Engineer: The binder covers a surface made mostly of strands and their adjoining loops, on a PepSY domain-containing protein from Flavobacterium.

The target sequence is: MRKFDLKAFSKNKKNKNYYRYIKINDEGATIETYLIENKDSYQETIVYLNTPIKKRYMYDKYTLNIIKEISSFYDCIIGFRREYNEDGVLIVEIDNDAPYKFSWQNLVKKMKTEYDIDLMDKLDQIKNNNSVSYLSRNSQKMQYDIRIPCEFIPHGFPEERFEIDATTGEIITHIKNKEKIYPNANRD

The starting minibinder, 68 residues long, is: MFNFSSDPDFAFHDFQVYSLELLEARGLDYPDFEFFREGDVLIARNEEGIVLRKRLSDPPNNIRFERV

How do they meet?

Analyst: The binder's first helix lies across the strands, with a loop on either side also touching the target. All structures and outcomes here come from computed predictions, and none from measurement. Each round compares one substitution with the working design, the best version up to that point.

Engineer: What happens with Pro31 to Ser, in the loop after that helix?

Analyst: It is predicted to improve binding greatly, and it enters the working design. Proline rests against the target's Lys16 and Tyr18. Serine keeps the Lys16 contact and hydrogen-bonds to both the backbone and side chain of target Asn17. A small hydroxyl group probably suits this polar loop better than a ring that cannot donate hydrogen bonds. New contacts also appear elsewhere, including binder Leu20 against target Arg20.

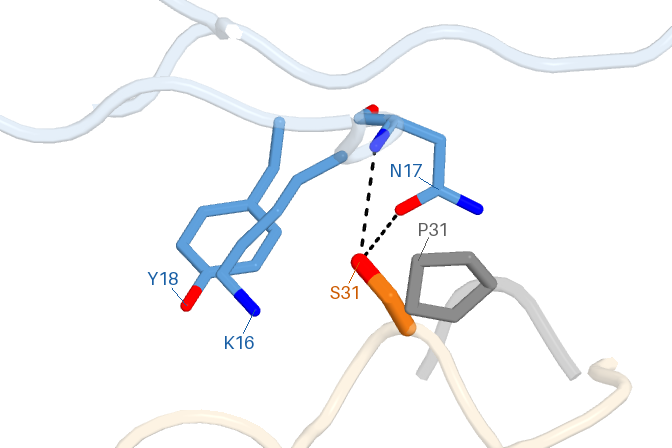
Pro31 to Ser beside target Lys16, Asn17 and Tyr18, with the old side chain gray, the new one orange and target residues blue. In every panel, a dashed line is a polar contact in that particular model; the text counts only contacts that most of the models share.

Engineer: And Asp9 to Glu, in the first helix?

Analyst: The prediction is neutral, so Asp9 stays. Either acid touches the target's Met58 and forms a salt bridge with its Lys68. That flexible lysine can presumably meet the charge at either length.

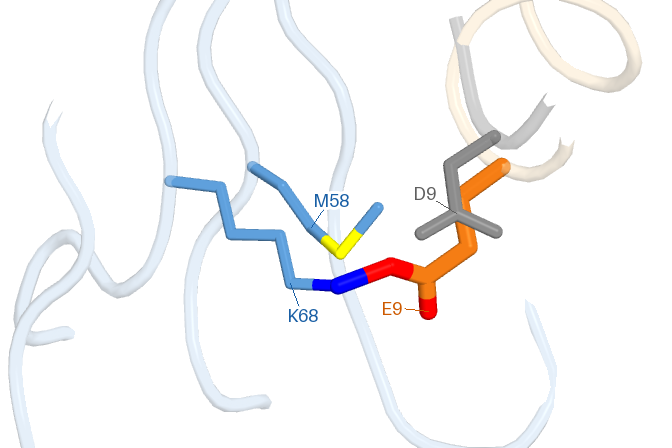
Asp9 to Glu, with target Met58 and Lys68.

Engineer: What about Phe2 to Ile, in the N-terminal loop?

Analyst: That is predicted to be neutral and is not kept. Phenylalanine only grazes target Lys54, and isoleucine finds no lasting partner, so there is little contact to lose and none gained.

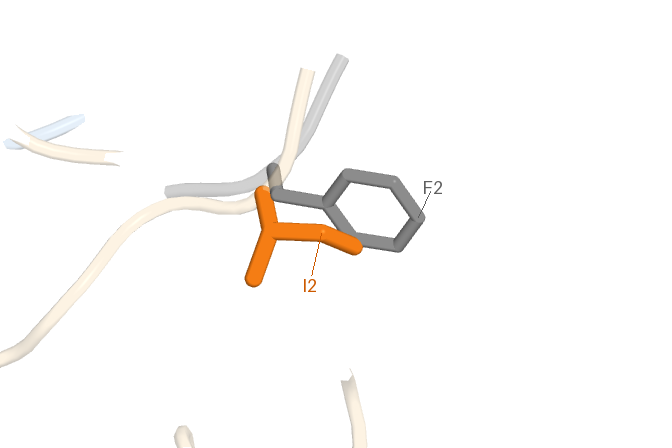
Phe2 to Ile, with no target residue near enough to draw.

Engineer: How does Phe10 to Trp fare in the first helix?

Analyst: Predicted binding is about unchanged, and Phe10 remains. It lies against the target's Arg56, Met58, Lys68, Glu69 and Ile70, where the hydrocarbon portions of charged side chains can help seat a ring. Tryptophan covers the same patch and adds target Tyr57. Losses elsewhere, including the salt bridge from binder Asp7 to target Arg81, may offset that gain.

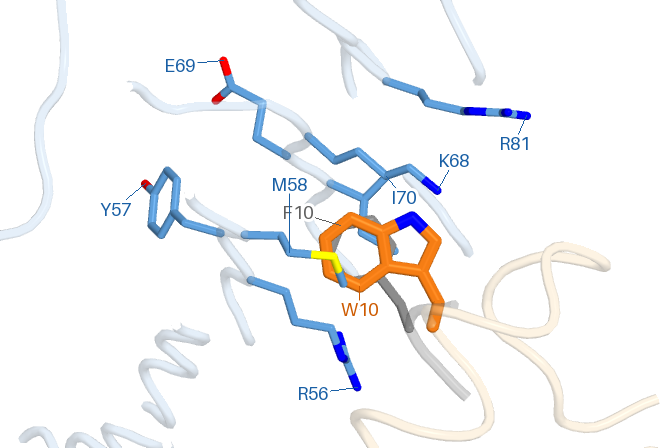
Phe10 to Trp among target Arg56, Tyr57, Met58, Lys68, Glu69, Ile70 and Arg81.

Engineer: Further along the helix, what does Gln16 to Glu do?

Analyst: It is predicted to impair binding, so the working design keeps glutamine. Both residues touch target Ile36 and hydrogen-bond to target Asn38, so the local contacts do not explain the difference. The added charge may be unwelcome, and among the more distant changes, binder Asp29 loses its salt bridge to target Lys16.

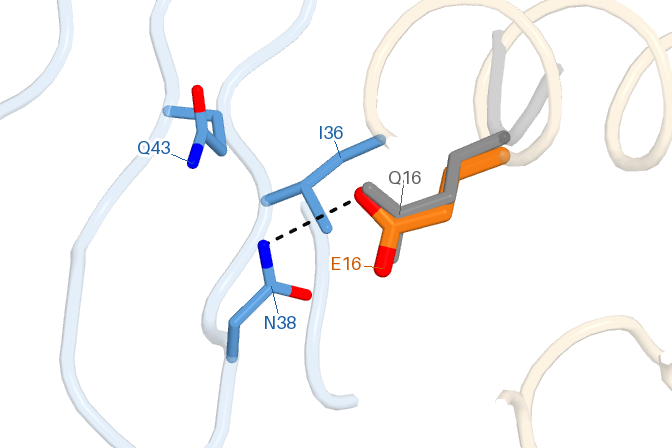
Gln16 to Glu near target Ile36, Asn38 and Gln43.

Engineer: What is the outcome for Phe10 to Arg?

Analyst: This substitution is predicted to be strongly deleterious and is dropped. The variant cannot be placed reliably on the target, so its contacts are unknown. Since both aromatic residues fit here, a plausible inference is that the patch needs a broad nonpolar face and resists a positive charge near the target's Arg56 and Lys68.

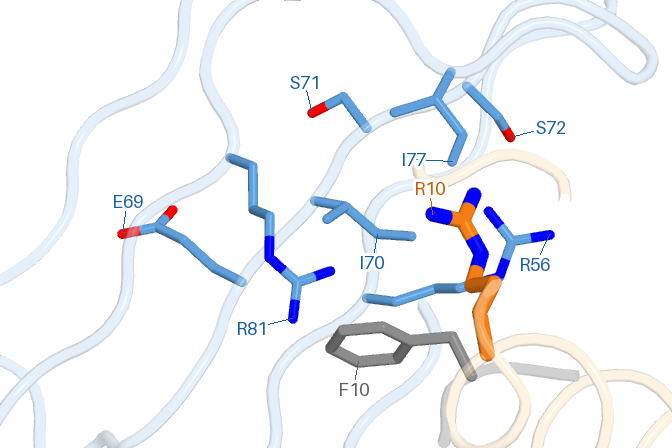
Phe10 to Arg, with the variant overlaid on the earlier design's pose, near target residues including Arg56, Glu69, Ile70 and Arg81.

Engineer: And Tyr30 to Trp, in the loop following the helix?

Analyst: The predicted effect is deleterious, and Tyr30 is retained. Either ring sits against the target's Asn17, Tyr18 and Ile36. The larger one gains no partner, but the contacts leave its disadvantage unexplained.

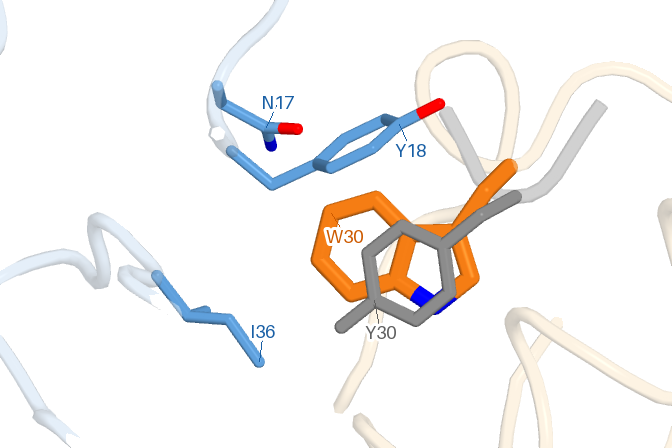
Tyr30 to Trp beside target Asn17, Tyr18 and Ile36.

Engineer: What comes of Phe2 to Asp?

Analyst: It is predicted to be beneficial, and Asp2 joins the working design. Where phenylalanine merely brushes target Lys54, aspartate hydrogen-bonds to the target's Tyr100 and to both the side chain and backbone of its Ser139. It also forms a backbone-to-backbone hydrogen bond with target Ile77.

The loop rearranges, too. Binder Met1 and Asn3 give up some contacts, while binder Phe4 settles against the target's Arg56, Ser72 and Ile77. The carboxylate, a good hydrogen-bond acceptor, appears to anchor the loop in a new position.

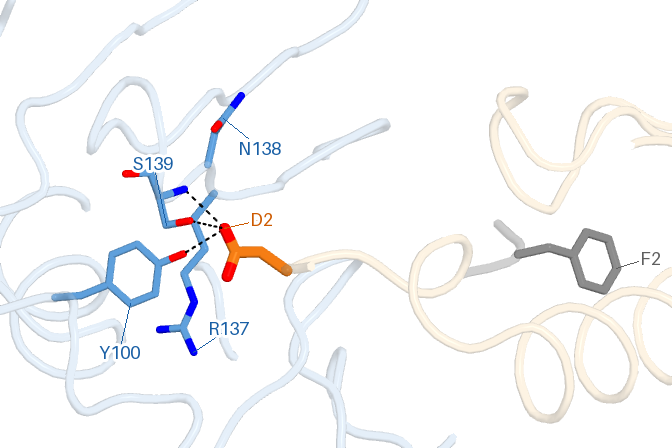
Phe2 to Asp, with the old binder overlaid on the new pose, beside target Tyr100, Arg137, Asn138 and Ser139.

Engineer: How does Asp2 to Leu compare?

Analyst: Leucine is predicted to impair binding, so Asp2 stays. Though similar in shape, its side chain cannot hydrogen-bond. The bonds to the target's Ile77, Tyr100 and Ser139 give way to a faint touch on its Asp75, and binder Phe4 loses its three new contacts. This suggests that position 2 helps hold its neighbors in place.

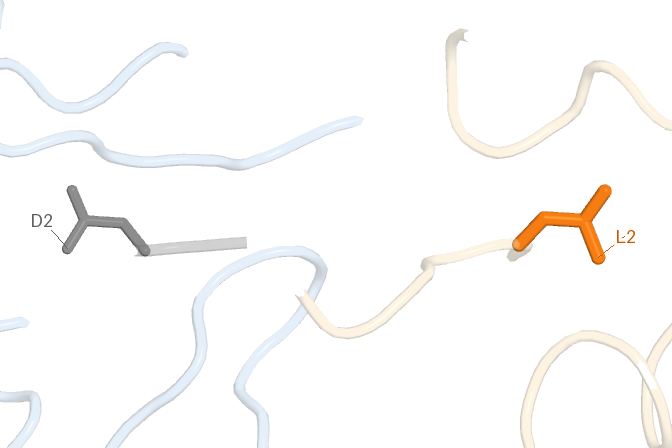
Asp2 to Leu, with the old binder overlaid on the new pose and no target residue near enough to draw.

Engineer: Next door in the loop, what about Asn3 to Ser?

Analyst: This round is predicted to be neutral, leaving Asn3 in place. Both small polar residues only skim the target's Asp75 and Ile77. Binder Tyr30 loses its contact with target Asn17, at no evident cost.

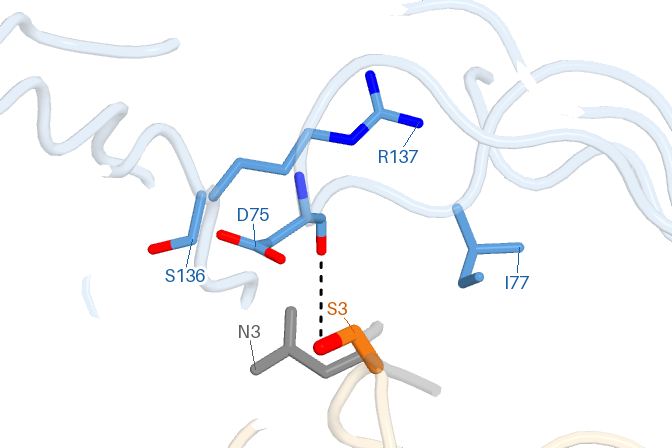
Asn3 to Ser near target Asp75, Ile77, Ser136 and Arg137.

Engineer: And Phe4 to Ile, in the same loop?

Analyst: It is predicted to improve binding and is carried forward. Isoleucine keeps the ring's contacts with the target's Arg56, Ser72, Asp75 and Ile77, adds its Ile70, and makes a backbone-to-backbone hydrogen bond with Asp75. Binder Asn3 now lies against target Asp75 and Ser136 and hydrogen-bonds to the backbone of target Arg137.

The compact, branched side chain may let the loop sit closer. That apparently outweighs losing a salt bridge from binder Asp7 to target Lys68 and a contact from binder Phe10 to target Glu69.

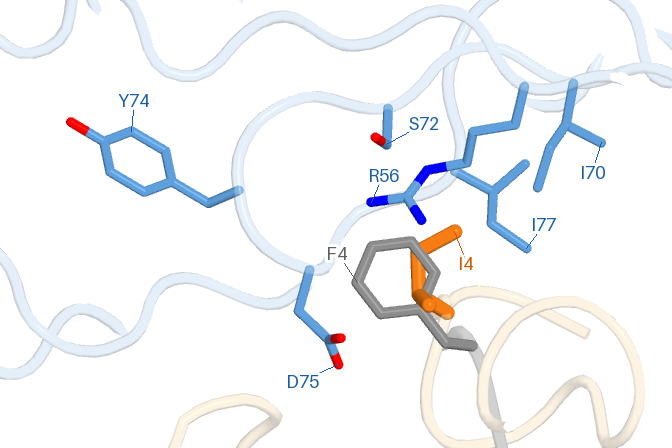
Phe4 to Ile among target Arg56, Ile70, Ser72, Tyr74, Asp75 and Ile77.

Engineer: On that working design, what does Asp2 to Ile do?

Analyst: A large impairment of binding is predicted, so aspartate remains. The hydrogen bonds to the target's Ile77, Tyr100 and Ser139 disappear, and isoleucine makes only glancing contact with its Tyr34, Val47 and Lys54. Binder Asn3 and Ile4 lose some partners as well. Isoleucine is neutral when it replaces a loosely placed phenylalanine, so the cost here probably reflects the anchor it removes.

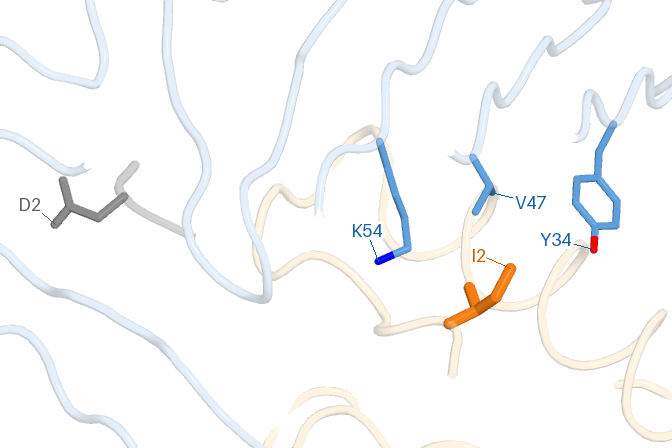
Asp2 to Ile, with the old binder overlaid on the new pose, near target Tyr34, Val47 and Lys54.

Engineer: Back in the first helix, how does Val17 to Asn turn out?

Analyst: It is predicted to make little difference, and valine stays. Both side chains touch target Tyr34, and asparagine adds hydrogen bonds to target Gln43 and Thr45. Those bonds may only repay the cost of stripping water from the amide.

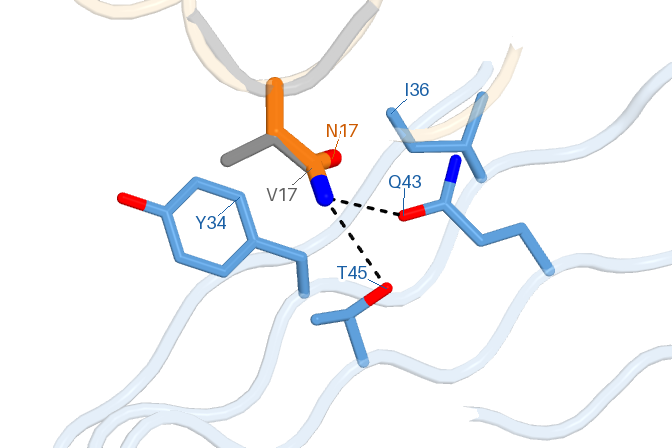
Binder Val17 to Asn, with target Tyr34, Ile36, Gln43 and Thr45.

Engineer: What about Asp2 to Phe?

Analyst: Restoring the starting residue is predicted to be highly deleterious, and it is not adopted. The ring leans on target Lys54, abandoning the hydrogen bonds to the target's Ile77, Tyr100 and Ser139. As with isoleucine, binder Asn3 leaves target Ser136 and Arg137, and binder Ile4 leaves target Arg56. A few new contacts elsewhere seem unable to make up for the lost polar network.

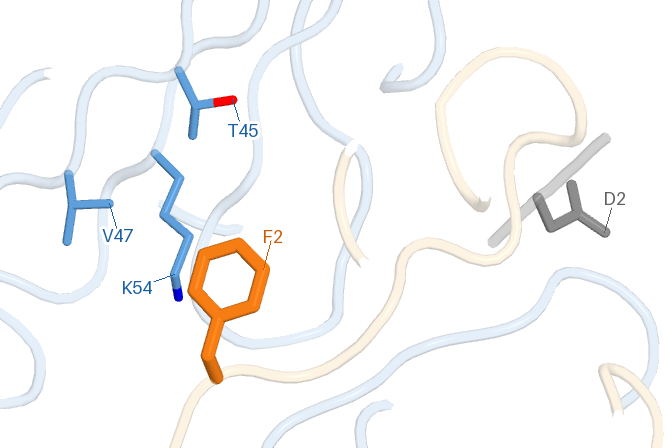
Asp2 to Phe, with the old binder overlaid on the new pose, near target Thr45, Val47 and Lys54.

Engineer: What follows from Asp14 to Thr, in the first helix?

Analyst: The predicted effect is neutral, so Asp14 is kept. Its salt bridge with target Arg56 becomes a hydrogen bond from threonine, and binder Pro60 gains a contact with target Tyr134. A small polar partner for the arginine may be enough, even without a charge.

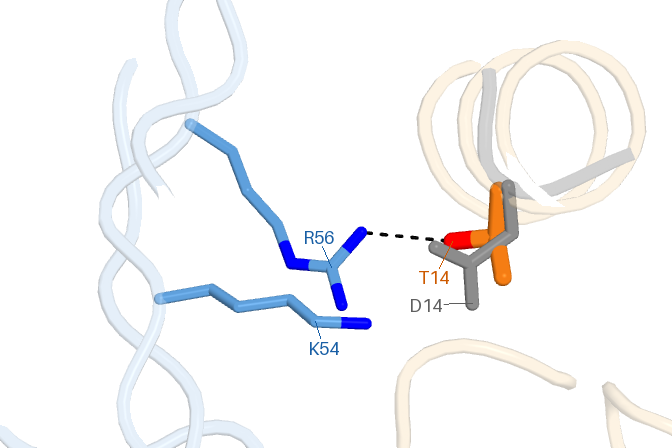
Asp14 to Thr beside target Lys54 and Arg56.

Engineer: And Asp7 to Tyr, in the loop leading into the helix?

Analyst: Binding is predicted to stay much the same, and the working design is unchanged. Tyrosine trades the salt bridge with target Arg81 for packing against that arginine and target Ile70. Binder Asp2 and Phe10 gain contacts while binder Asn3 loses some, so the changes may roughly cancel.

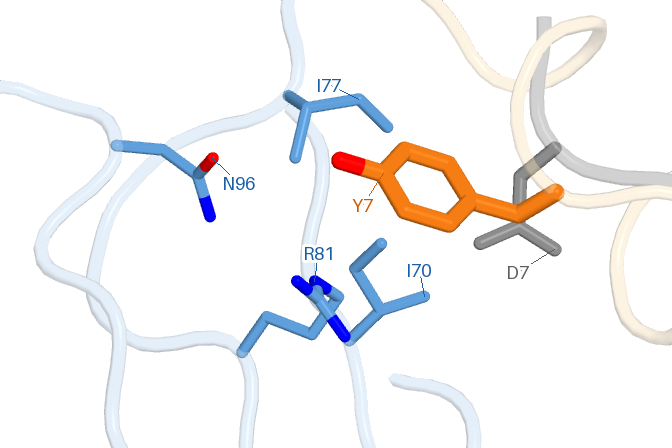
Asp7 to Tyr near target Ile70, Ile77, Arg81 and Asn96.

Engineer: How does Asp14 to Trp fare?

Analyst: It is predicted to impair binding severely and is set aside. Tryptophan presses against the target's Lys54 and Arg56 in place of the Arg56 salt bridge. Binder Ile4 also loses contact with that arginine, and binder Asp9 with target Met58. Because threonine is tolerated, lost charge alone is an unlikely cause. Bulk, together with the missing polar bond, fits better.

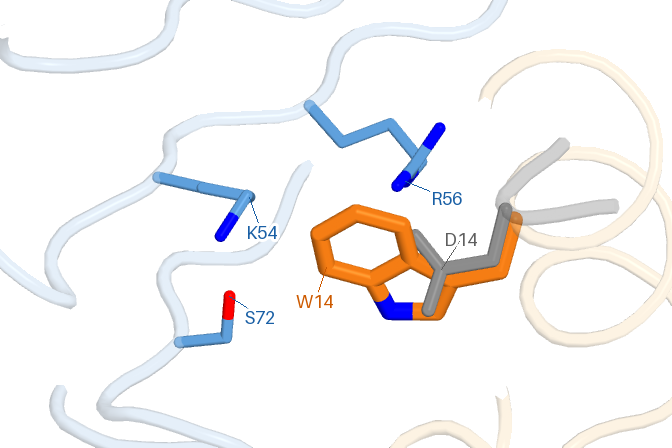
Asp14 to Trp, with target Lys54, Arg56 and Ser72.

Engineer: Which design comes out best overall?

Analyst: The one combining Pro31 to Ser, Phe2 to Asp and Phe4 to Ile. It is predicted to bind far better than the start, and its interface is modelled with confidence.

Its sequence is: MDNISSDPDFAFHDFQVYSLELLEARGLDYSDFEFFREGDVLIARNEEGIVLRKRLSDPPNNIRFERV

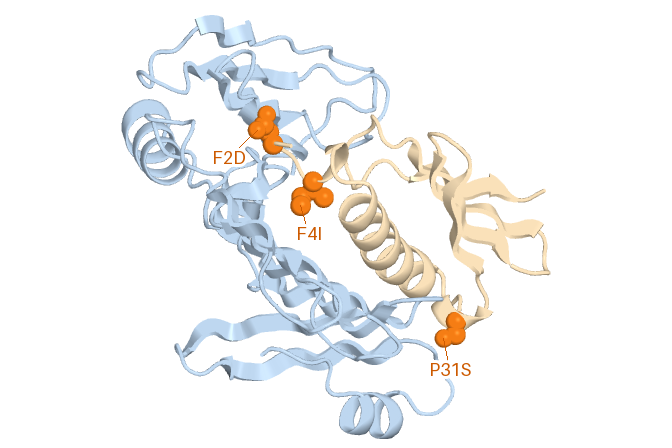
The whole final complex, with the target pale blue, the binder pale orange and the side chains that differ from the start as orange spheres.

Engineer: So what does this target want from a binder?

Analyst: The predictions favor a helix across the strands, held on both sides by hydrogen-bonding loops. In the binder's N-terminal loop, they favor aspartate at position 2, bonding to target Tyr100 and Ser139, and a branched hydrophobic isoleucine at position 4, against target Ile70 and Ile77. Beyond the helix, they favor tyrosine at position 30 and a small, polar serine at position 31, beside target Asn17.

Within the helix, the preference is for an aromatic ring at position 10, a small polar or acidic partner for target Arg56 at position 14, and the neutral amide over the acid at position 16. Binder positions 3, 7, 9 and 17 each tolerate the one alternative tried, and extra contacts there do not by themselves improve predicted binding.

The predictions argue against hydrophobic replacements for the binder's Asp2, arginine at position 10, glutamate at position 16, and tryptophan at position 14 or 30.